# Side-chain preferences of a minibinder against a Streptomyces SCP2 domain

A phenylalanine, the only aromatic residue of the site, sits on a helix of the target beside a valine, with a methionine and a leucine on a neighbouring helix. The target is an SCP2 sterol-binding domain-containing protein from Streptomyces, and the binder is a 64-residue, three-helix miniprotein. None of these binders has been made or assayed, so every structure and outcome is a computed prediction.

Target sequence: MTDVDTGYARLATLIRATPDSGLNAALAAGPGGLDTALDTVFAHMASLVDPDRVKGEKGVFQYEITTDEGVKSRWLRVENDTCVAGRGTDDGADITIGIRLADLARLATGQLSGQRAFVTGRMKLKGNAMFGLKLGQWFRRD

Starting binder: NAAAEKMKKRMLAIAEEMEDPENREFVKWYVNRFYEALENGEDPDNAITEEDAEAFIEEIKKKQ

Modelled complex:
């Protein structure tokens, strides 16, 4: 195991052990606060991209995450057979996903499916809604 | 079942307000398919495949 893997593994354990109502406080209480926790979650999400599935593809998924500290902006950018995560707003976003912190955390750990999040109103989509399918196509949980 | 029907109607209403016709038709199809699977006792997470969704997108684009 590398030091890079232990950061997300600790967060995933914490997320699975914490009810939705406690996730804002629990993630904010960790080292580096909520922003560091989100960096770790998004780095993990980016690491799930399948290079073979994104060959020759590009696109940007913007996230607007509702938290107790306000809305946090993050993006995933697929380009050059890889995926990079970043803070802030990417003006070139193909789709913007509005979501509560707890629901994002459940998506990241696999406790909530993207389909269910969308059709139960937990995920608010702006932009190219059909591009949202790429999240299921390009990112793996193998 | 009343709660599921209420949520379906809410999601379809959200879809109807979308300005882009292709987005609107795709989201309406997706929501209807998901709740149809739920109503039939299927696992909705497995009822909509990525292949089915892509086929519907291509059908939408032919009509637009």
């Amino acid at each position: 195991m590398t030091d890079v893997d232990t950061g997300y593994a600790r967060l995933a354990t914490l997320i699975r052990a914490t009810p939705d109502s406690g996730l804002n406080a629990a993630l904010a209480a960790g080292p580096g606060g909520l922003d560091t926790a989100l960096d770790t979650v998004f780095a993990h999400m980016a690491s799930l991209v399948d290079p073979d599935r994104v060959k020759g593809e590009k696109g940007v998924f913007q996230y607007e995450i509702t938290t107790d500290e306000g809305v946090k902006s993050r993006w995933l950018r697929v380009e050059n057979d890889t995926c990079v995560a970043g803070r802030g707003t990417d003006d070139g976003a193909d789709i913007t996903i509005g979501i509560r912190l707890a629901d994002l955390a459940r998506l990241a750990t696999g406790q909530l499916s993207g389909q269910r999040a969308f059709v139960t109103g937990r995920m608010k989509l702006k932009g190219n809604a059909m591009f949202g399918l790429k999240l299921g196509q390009w990112f793996r949980r193998d | 079942n009343a709660a599921a029907e209420k949520m379906k109607k809410r999601m379809l209403a959200i879809a109807e307000e979308m300005e882009d016709p292709e987005n609107r038709e795709f989201v309406k199809w997706y929501v209807n398919r998901f709740y149809e699977a739920l109503e039939n006792g299927e696992d909705p997470d497995n009822a909509i495949t990525e292949e089915d969704a892509e086929a519907f997108i291509e059908e939408i684009k032919k009509k637009q």

In the starting model, binder helix 2 lies across the target's Phe118, Val119, Ala129, Met130 and Leu133. Helix 1 meets target Thr120 and Gly121, helix 3 reaches target Met130 and Gln137, and the binder's loop residue Asp45 forms a salt bridge with target Arg116. All substitutions are in the binder, and each variant is compared with the parent, meaning the best design up to that point.

1. F26P and E50L replace Phe26, which rests against target Ala129, Met130 and Leu133, and Glu50, which hydrogen-bonds to the backbone of target Gln137. The variant comes out behind in the prediction and has no reliable bound pose. Proline probably disturbs helix 2 as well as removing the ring, though the two effects cannot be separated from that of E50L.

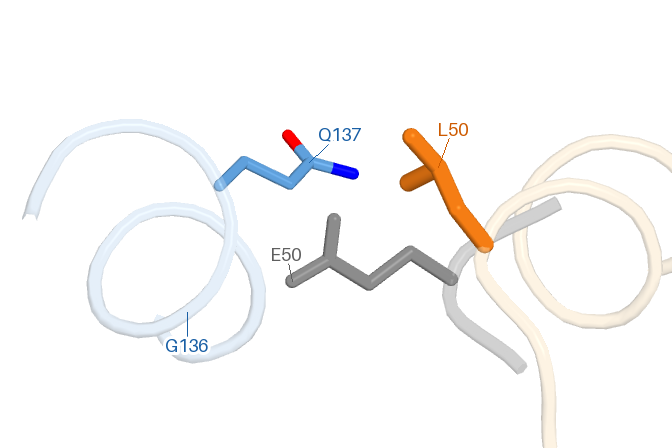
E50L near target Gly136 and Gln137, with the variant laid onto the parent's pose, the old side chain gray, the new one orange and target residues blue. In every panel, a dashed line is a polar contact in that particular model; the text goes by what most predictions agree on, which may be fewer bonds.

2. E50Y exchanges the same glutamate, with its bond to target Gln137, for an aromatic residue. The substitution is predicted to be harmless but no real gain, and the parent stays. Tyr50 touches target Leu133, Gly136 and Gln137 and bonds to the Gly136 backbone, apparently trading one interaction for another of similar worth.

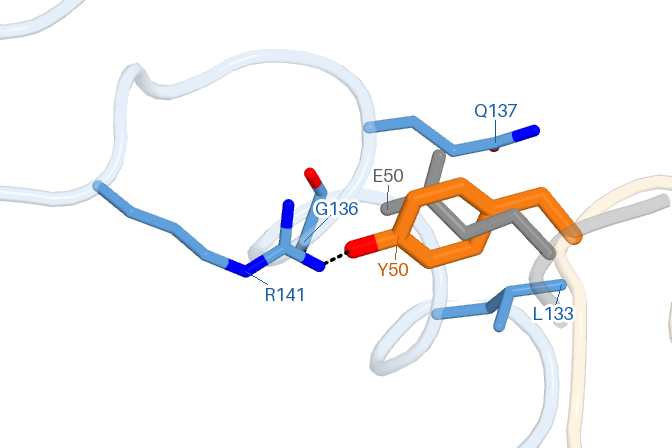
E50Y with target Leu133, Gly136, Gln137 and Arg141.

3. Y30Q alters the helix 2 tyrosine that covers target Gln115, Phe118 and Val119. It is computed to be unfavorable. The binder can no longer be placed with confidence, which suggests that a flexible amide cannot stand in for a broad ring over this largely nonpolar patch.

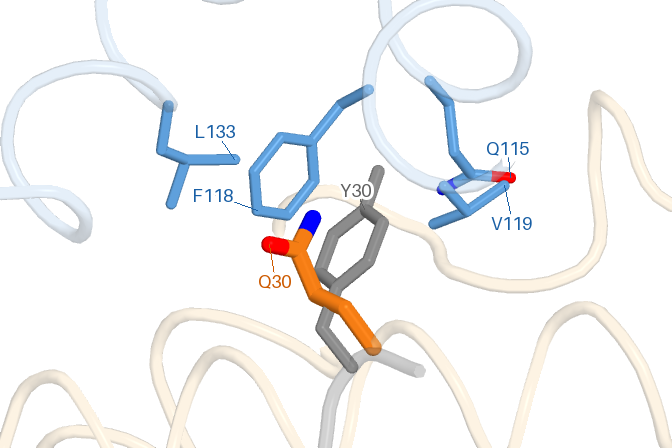
Y30Q with target Gln115, Phe118, Val119 and Leu133.

4. M7A and E22V change Met7, which lies against target Thr120, and Glu22, which lies against target Met130. Together they are predicted to be harmful. No dependable pose emerges; the shorter side chains may fail to reach their partners, but either could be responsible.

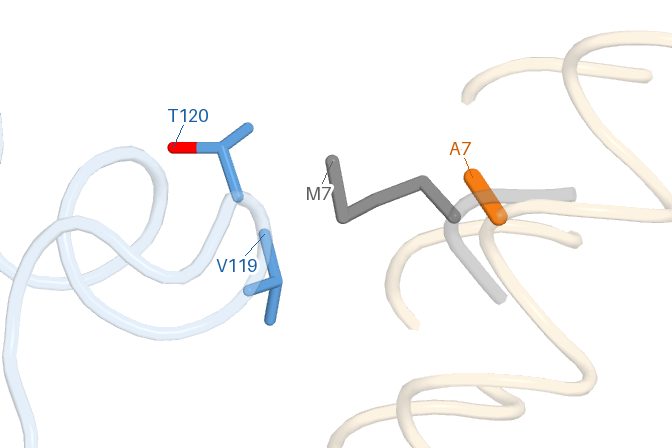
M7A near target Val119 and Thr120, with the variant laid onto the parent's pose.

5. F26R puts arginine where phenylalanine meets target Ala129, Met130 and Leu133. This variant comes out far behind in the prediction, without a trustworthy complex. The likely cost is burying a charge among nonpolar side chains that cannot compensate it.

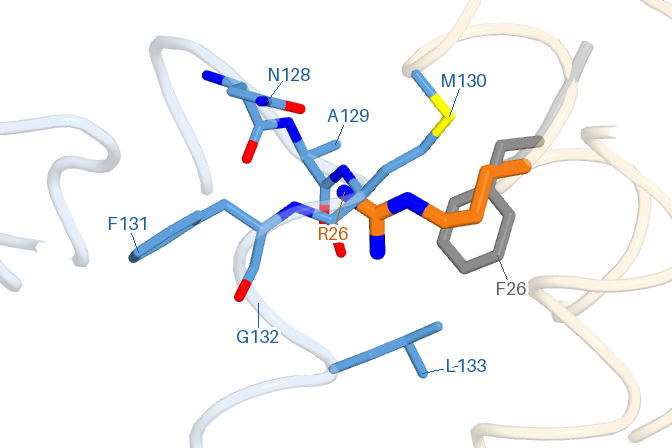
F26R with the target segment from Asn128 to Leu133.

6. N23E replaces the helix 2 asparagine that hydrogen-bonds to the backbone of target Gly127 and Ala129. The change is computed to be strongly unfavorable, and the binding mode becomes uncertain. Asparagine can both donate and accept hydrogen bonds, whereas glutamate is longer, charged and only accepts, so it probably cannot match this stretch of backbone.

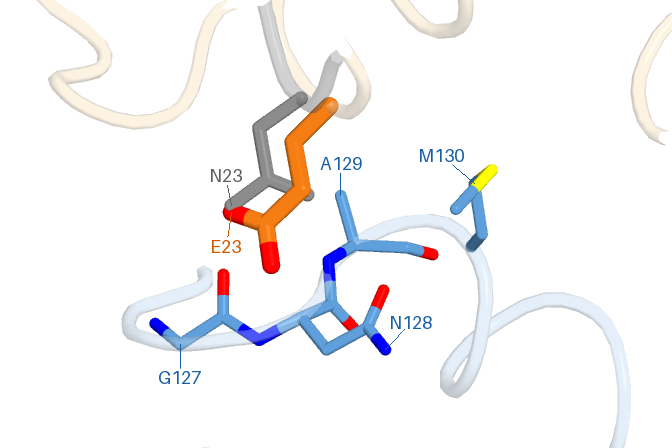
N23E with target Gly127, Asn128, Ala129 and Met130.

7. Y35D, E54D and I57F arrive together. In the parent, Tyr35 touches target Val119 and bonds to its backbone, Glu54 bonds to target Gln137, and Ile57 leans on target Met130. The combination is predicted to be very harmful and yields no convincing pose. The aspartates may be too short to keep the bonds, and the phenylalanine may crowd the methionine, but no single cause is isolated.

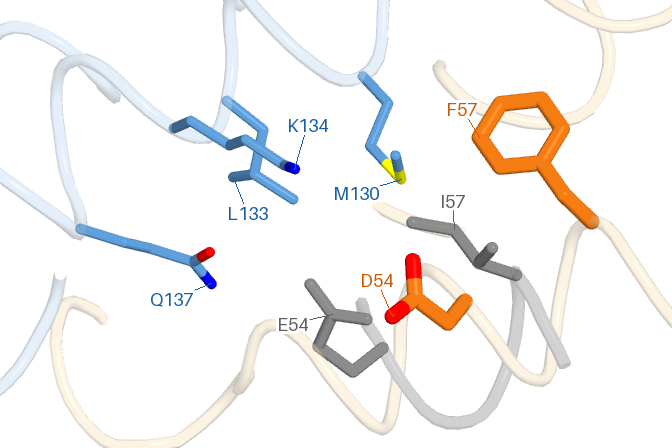
I57F and E54D with target Met130, Leu133, Lys134 and Gln137.

8. F26H sets a different ring in place of the one contacting target Ala129, Met130 and Leu133. In the prediction it falls far behind, with the interface unresolved. Aromatic character alone seems insufficient here, perhaps because imidazole is too small and polar for this surface.

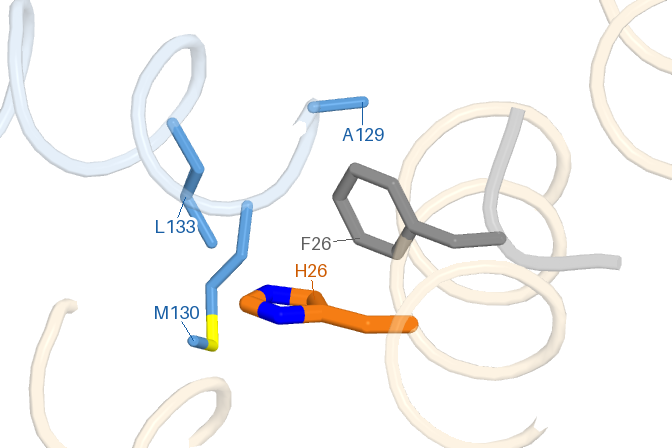
F26H with target Ala129, Met130 and Leu133.

9. N23W and I48Y replace the asparagine bonded to target Gly127 and Ala129 and a loop isoleucine that only grazes target Gln115. The pair is computed to be highly unfavorable, and no settled pose results. Tryptophan is unlikely to reproduce the small amide's backbone bonds, a reading consistent with N23E, although Tyr48 may contribute.

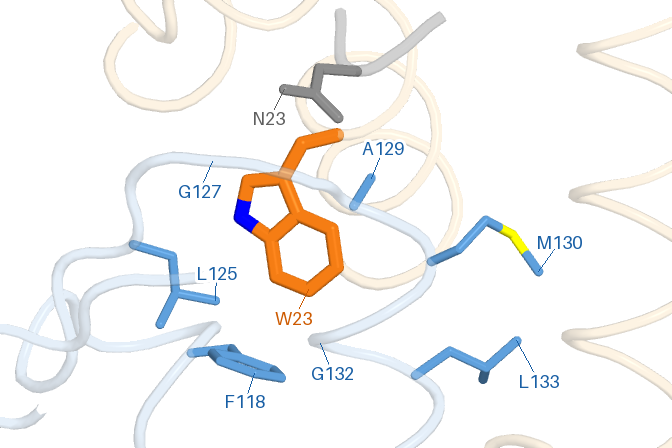
N23W with target residues including Phe118, Gly127, Ala129 and Leu133.

10. P44A changes a loop proline that makes only glancing contact with target Gln115 and Arg116. The variant comes out ahead in the prediction and becomes the parent. The backbones of Ala44 and Asp45 now hydrogen-bond to target Gln115, while Asp45 loses its bond to target Ser113. Removing the proline ring plausibly lets the loop settle around the glutamine.

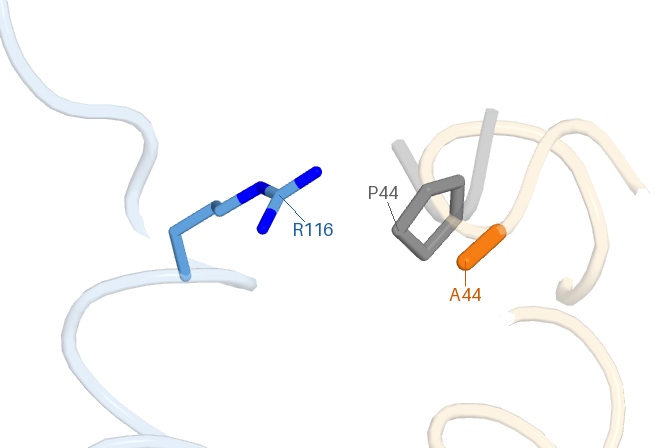
P44A with target Arg116.

11. I57L swaps the helix 3 isoleucine against target Met130 for its isomer. This is predicted to be very harmful. Leu57 still touches the methionine, and hydrogen bonds appear from Asp45 to target Ser113 and from the Ile48 backbone to target Gln115. The contacts therefore do not explain the result.

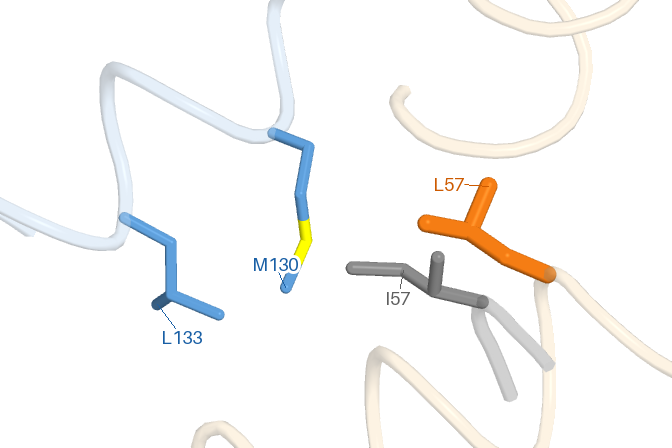
I57L with target Met130 and Leu133.

12. E22P and I57L alter two neighbours of target Met130, which Glu22 now just brushes and Ile57 contacts more fully. The prediction puts the variant far behind, with no credible docking. Since I57L is already costly alone, the part played by proline is unknown.

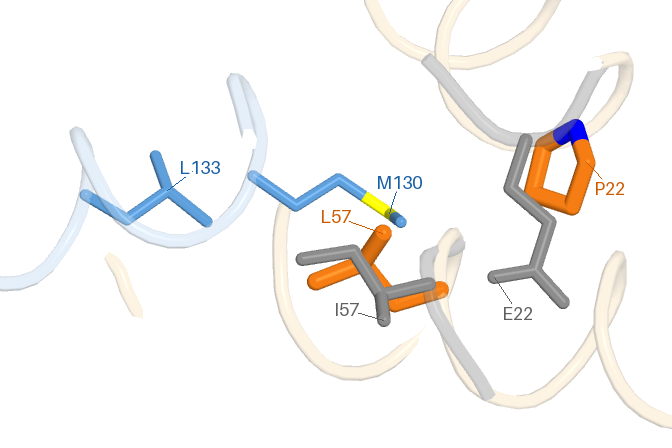
I57L and E22P with target Met130 and Leu133.

13. N1D, V27A and Y35F replace Asn1, which has no lasting target contact, Val27, which touches target Phe118, and Tyr35, which bonds to the backbone of target Val119. The set is computed to be strongly unfavorable. Asp1 remains unengaged, Ala27 scarcely reaches the phenylalanine, and Phe35 touches the valine without the bond. In the loop, Asp45 regains target Ser113, and Ile48 takes over its backbone bond to target Gln115. The lost packing and the missing hydroxyl are both plausible causes.

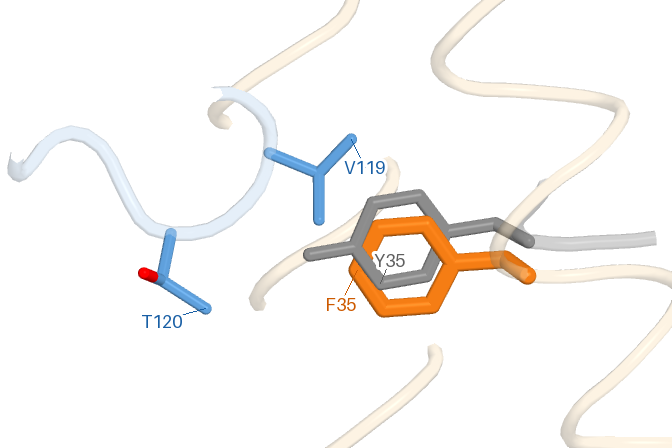
Y35F with target Val119 and Thr120.

14. Y30L, F34H and E54D span helices 2 and 3. In this parent, Tyr30 bonds to target Gln115 and covers Phe118 and Val119, Phe34 meets target Gln115, Arg116 and Val119, and Glu54 bonds to target Gln137. The variant comes out far behind in the prediction and cannot be positioned reliably. Thinner nonpolar cover over the target helix would agree with Y30Q, but the three effects are confounded.

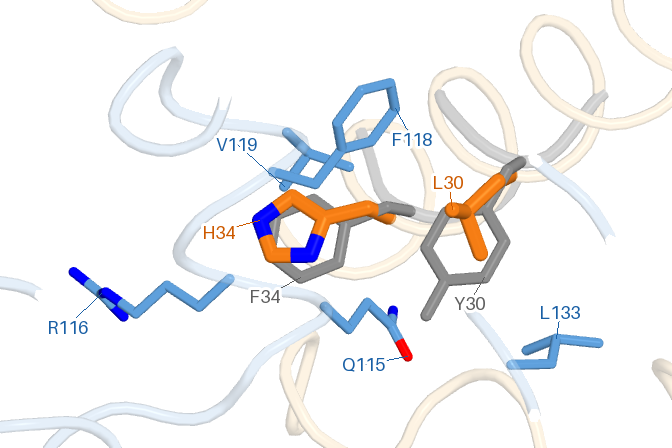
Y30L and F34H with target Gln115, Arg116, Phe118, Val119 and Leu133.

15. I14R and F34W change Ile14, which has no stable target contact, and Phe34, which meets target Gln115, Arg116 and Val119. The pair is predicted to be helpful, and both are carried forward. Trp34 lies against target Arg116 and Val119, while Arg14 approaches the like charge of target Lys124. Asp45 recovers its bond to target Ser113, and its backbone bond to target Gln115 gives way to one from Ala47. The larger ring is an easier explanation than two adjacent positive charges, though neither substitution is tried alone.

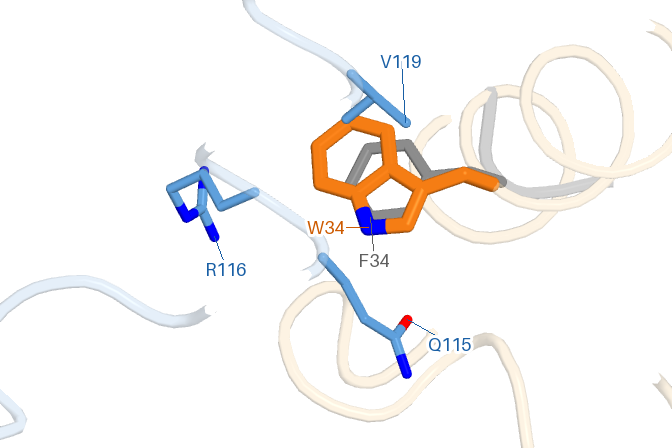
F34W with target Gln115, Arg116 and Val119.

16. F26Y, A47S and I48V modify the ring over target Ala129, Met130 and Leu133 and two loop residues whose backbones now bond to target Gln115. Computed to be favorable, this variant becomes the parent. Tyr26 keeps the alanine and methionine contacts but loses the leucine; Val48 retains its backbone bond, while Ser47 only skims the glutamine. Glu22, Trp34 and Asp45 gain contact with target Met130, Gln115 and Arg116 respectively, and the bond to target Ser113 is lost. The benefit may reflect a small resettling of the whole interface, attributable to no one substitution.

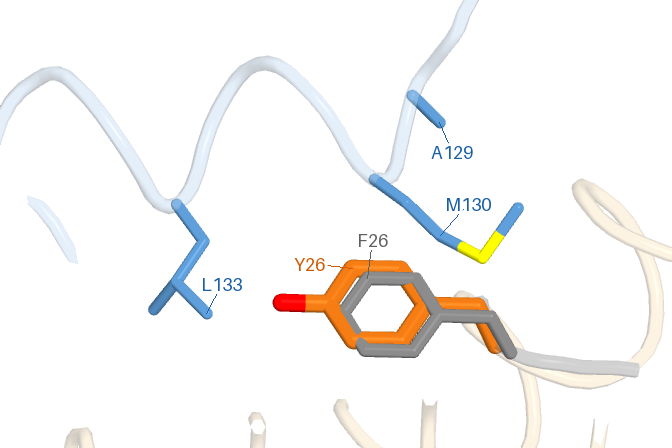
F26Y with target Ala129, Met130 and Leu133.

17. Y30F and E50S replace the tyrosine over target Gln115, Phe118 and Val119 and the glutamate bonded to the backbone of target Gln137. The variant comes out about level in the prediction and is not adopted. Phe30 keeps the ring's contacts, and Ser50 touches target Gln137 without bonding. Both the hydroxyl and the glutamate's bond appear dispensable, unless opposing effects cancel.

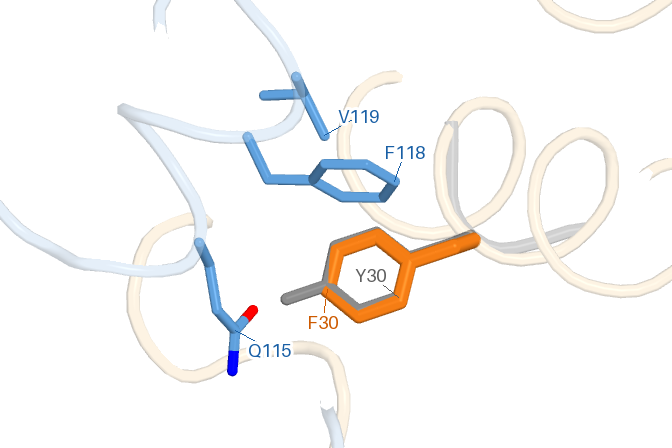
Y30F with target Gln115, Phe118 and Val119.

The best design overall is variant 16, which carries I14R, F26Y, F34W, P44A, A47S and I48V. It comes out far ahead of the starting binder in the prediction, with a confidently modelled interface in which Ile60 also reaches target Met130.

Final binder: NAAAEKMKKRMLARAEEMEDPENREYVKWYVNRWYEALENGEDADNSVTEEDAEAFIEEIKKKQ

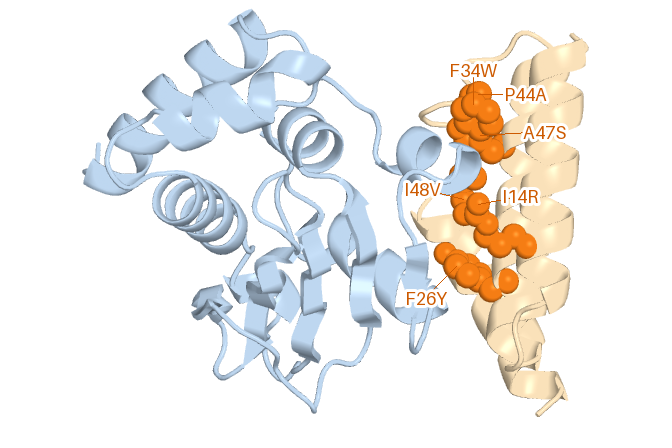
The final complex, with the target pale blue, the binder pale orange and side chains that differ from the start as orange spheres.

The predictions favor a binder whose helix 2 presents large aromatic side chains: phenylalanine or tyrosine at position 26 over target Ala129 and Met130, either of these at 30 over target Phe118 and Val119, and tryptophan at 34, tried only alongside Arg14, against target Arg116 and Val119. Around this core they favor asparagine at 23 for the target backbone at Gly127 and Ala129, and alanine rather than proline at 44, in a loop that offers its backbone to target Gln115 and keeps Asp45 beside target Arg116. Isoleucine is preferred at 57 against target Met130. Val27 and Tyr35 seem worth keeping, on the evidence of combined substitutions only, whereas position 50 appears tolerant. The predictions argue against arginine, histidine or proline at 26, loss of the ring at 30, charge or bulk at 23, and even the seemingly conservative leucine at 57.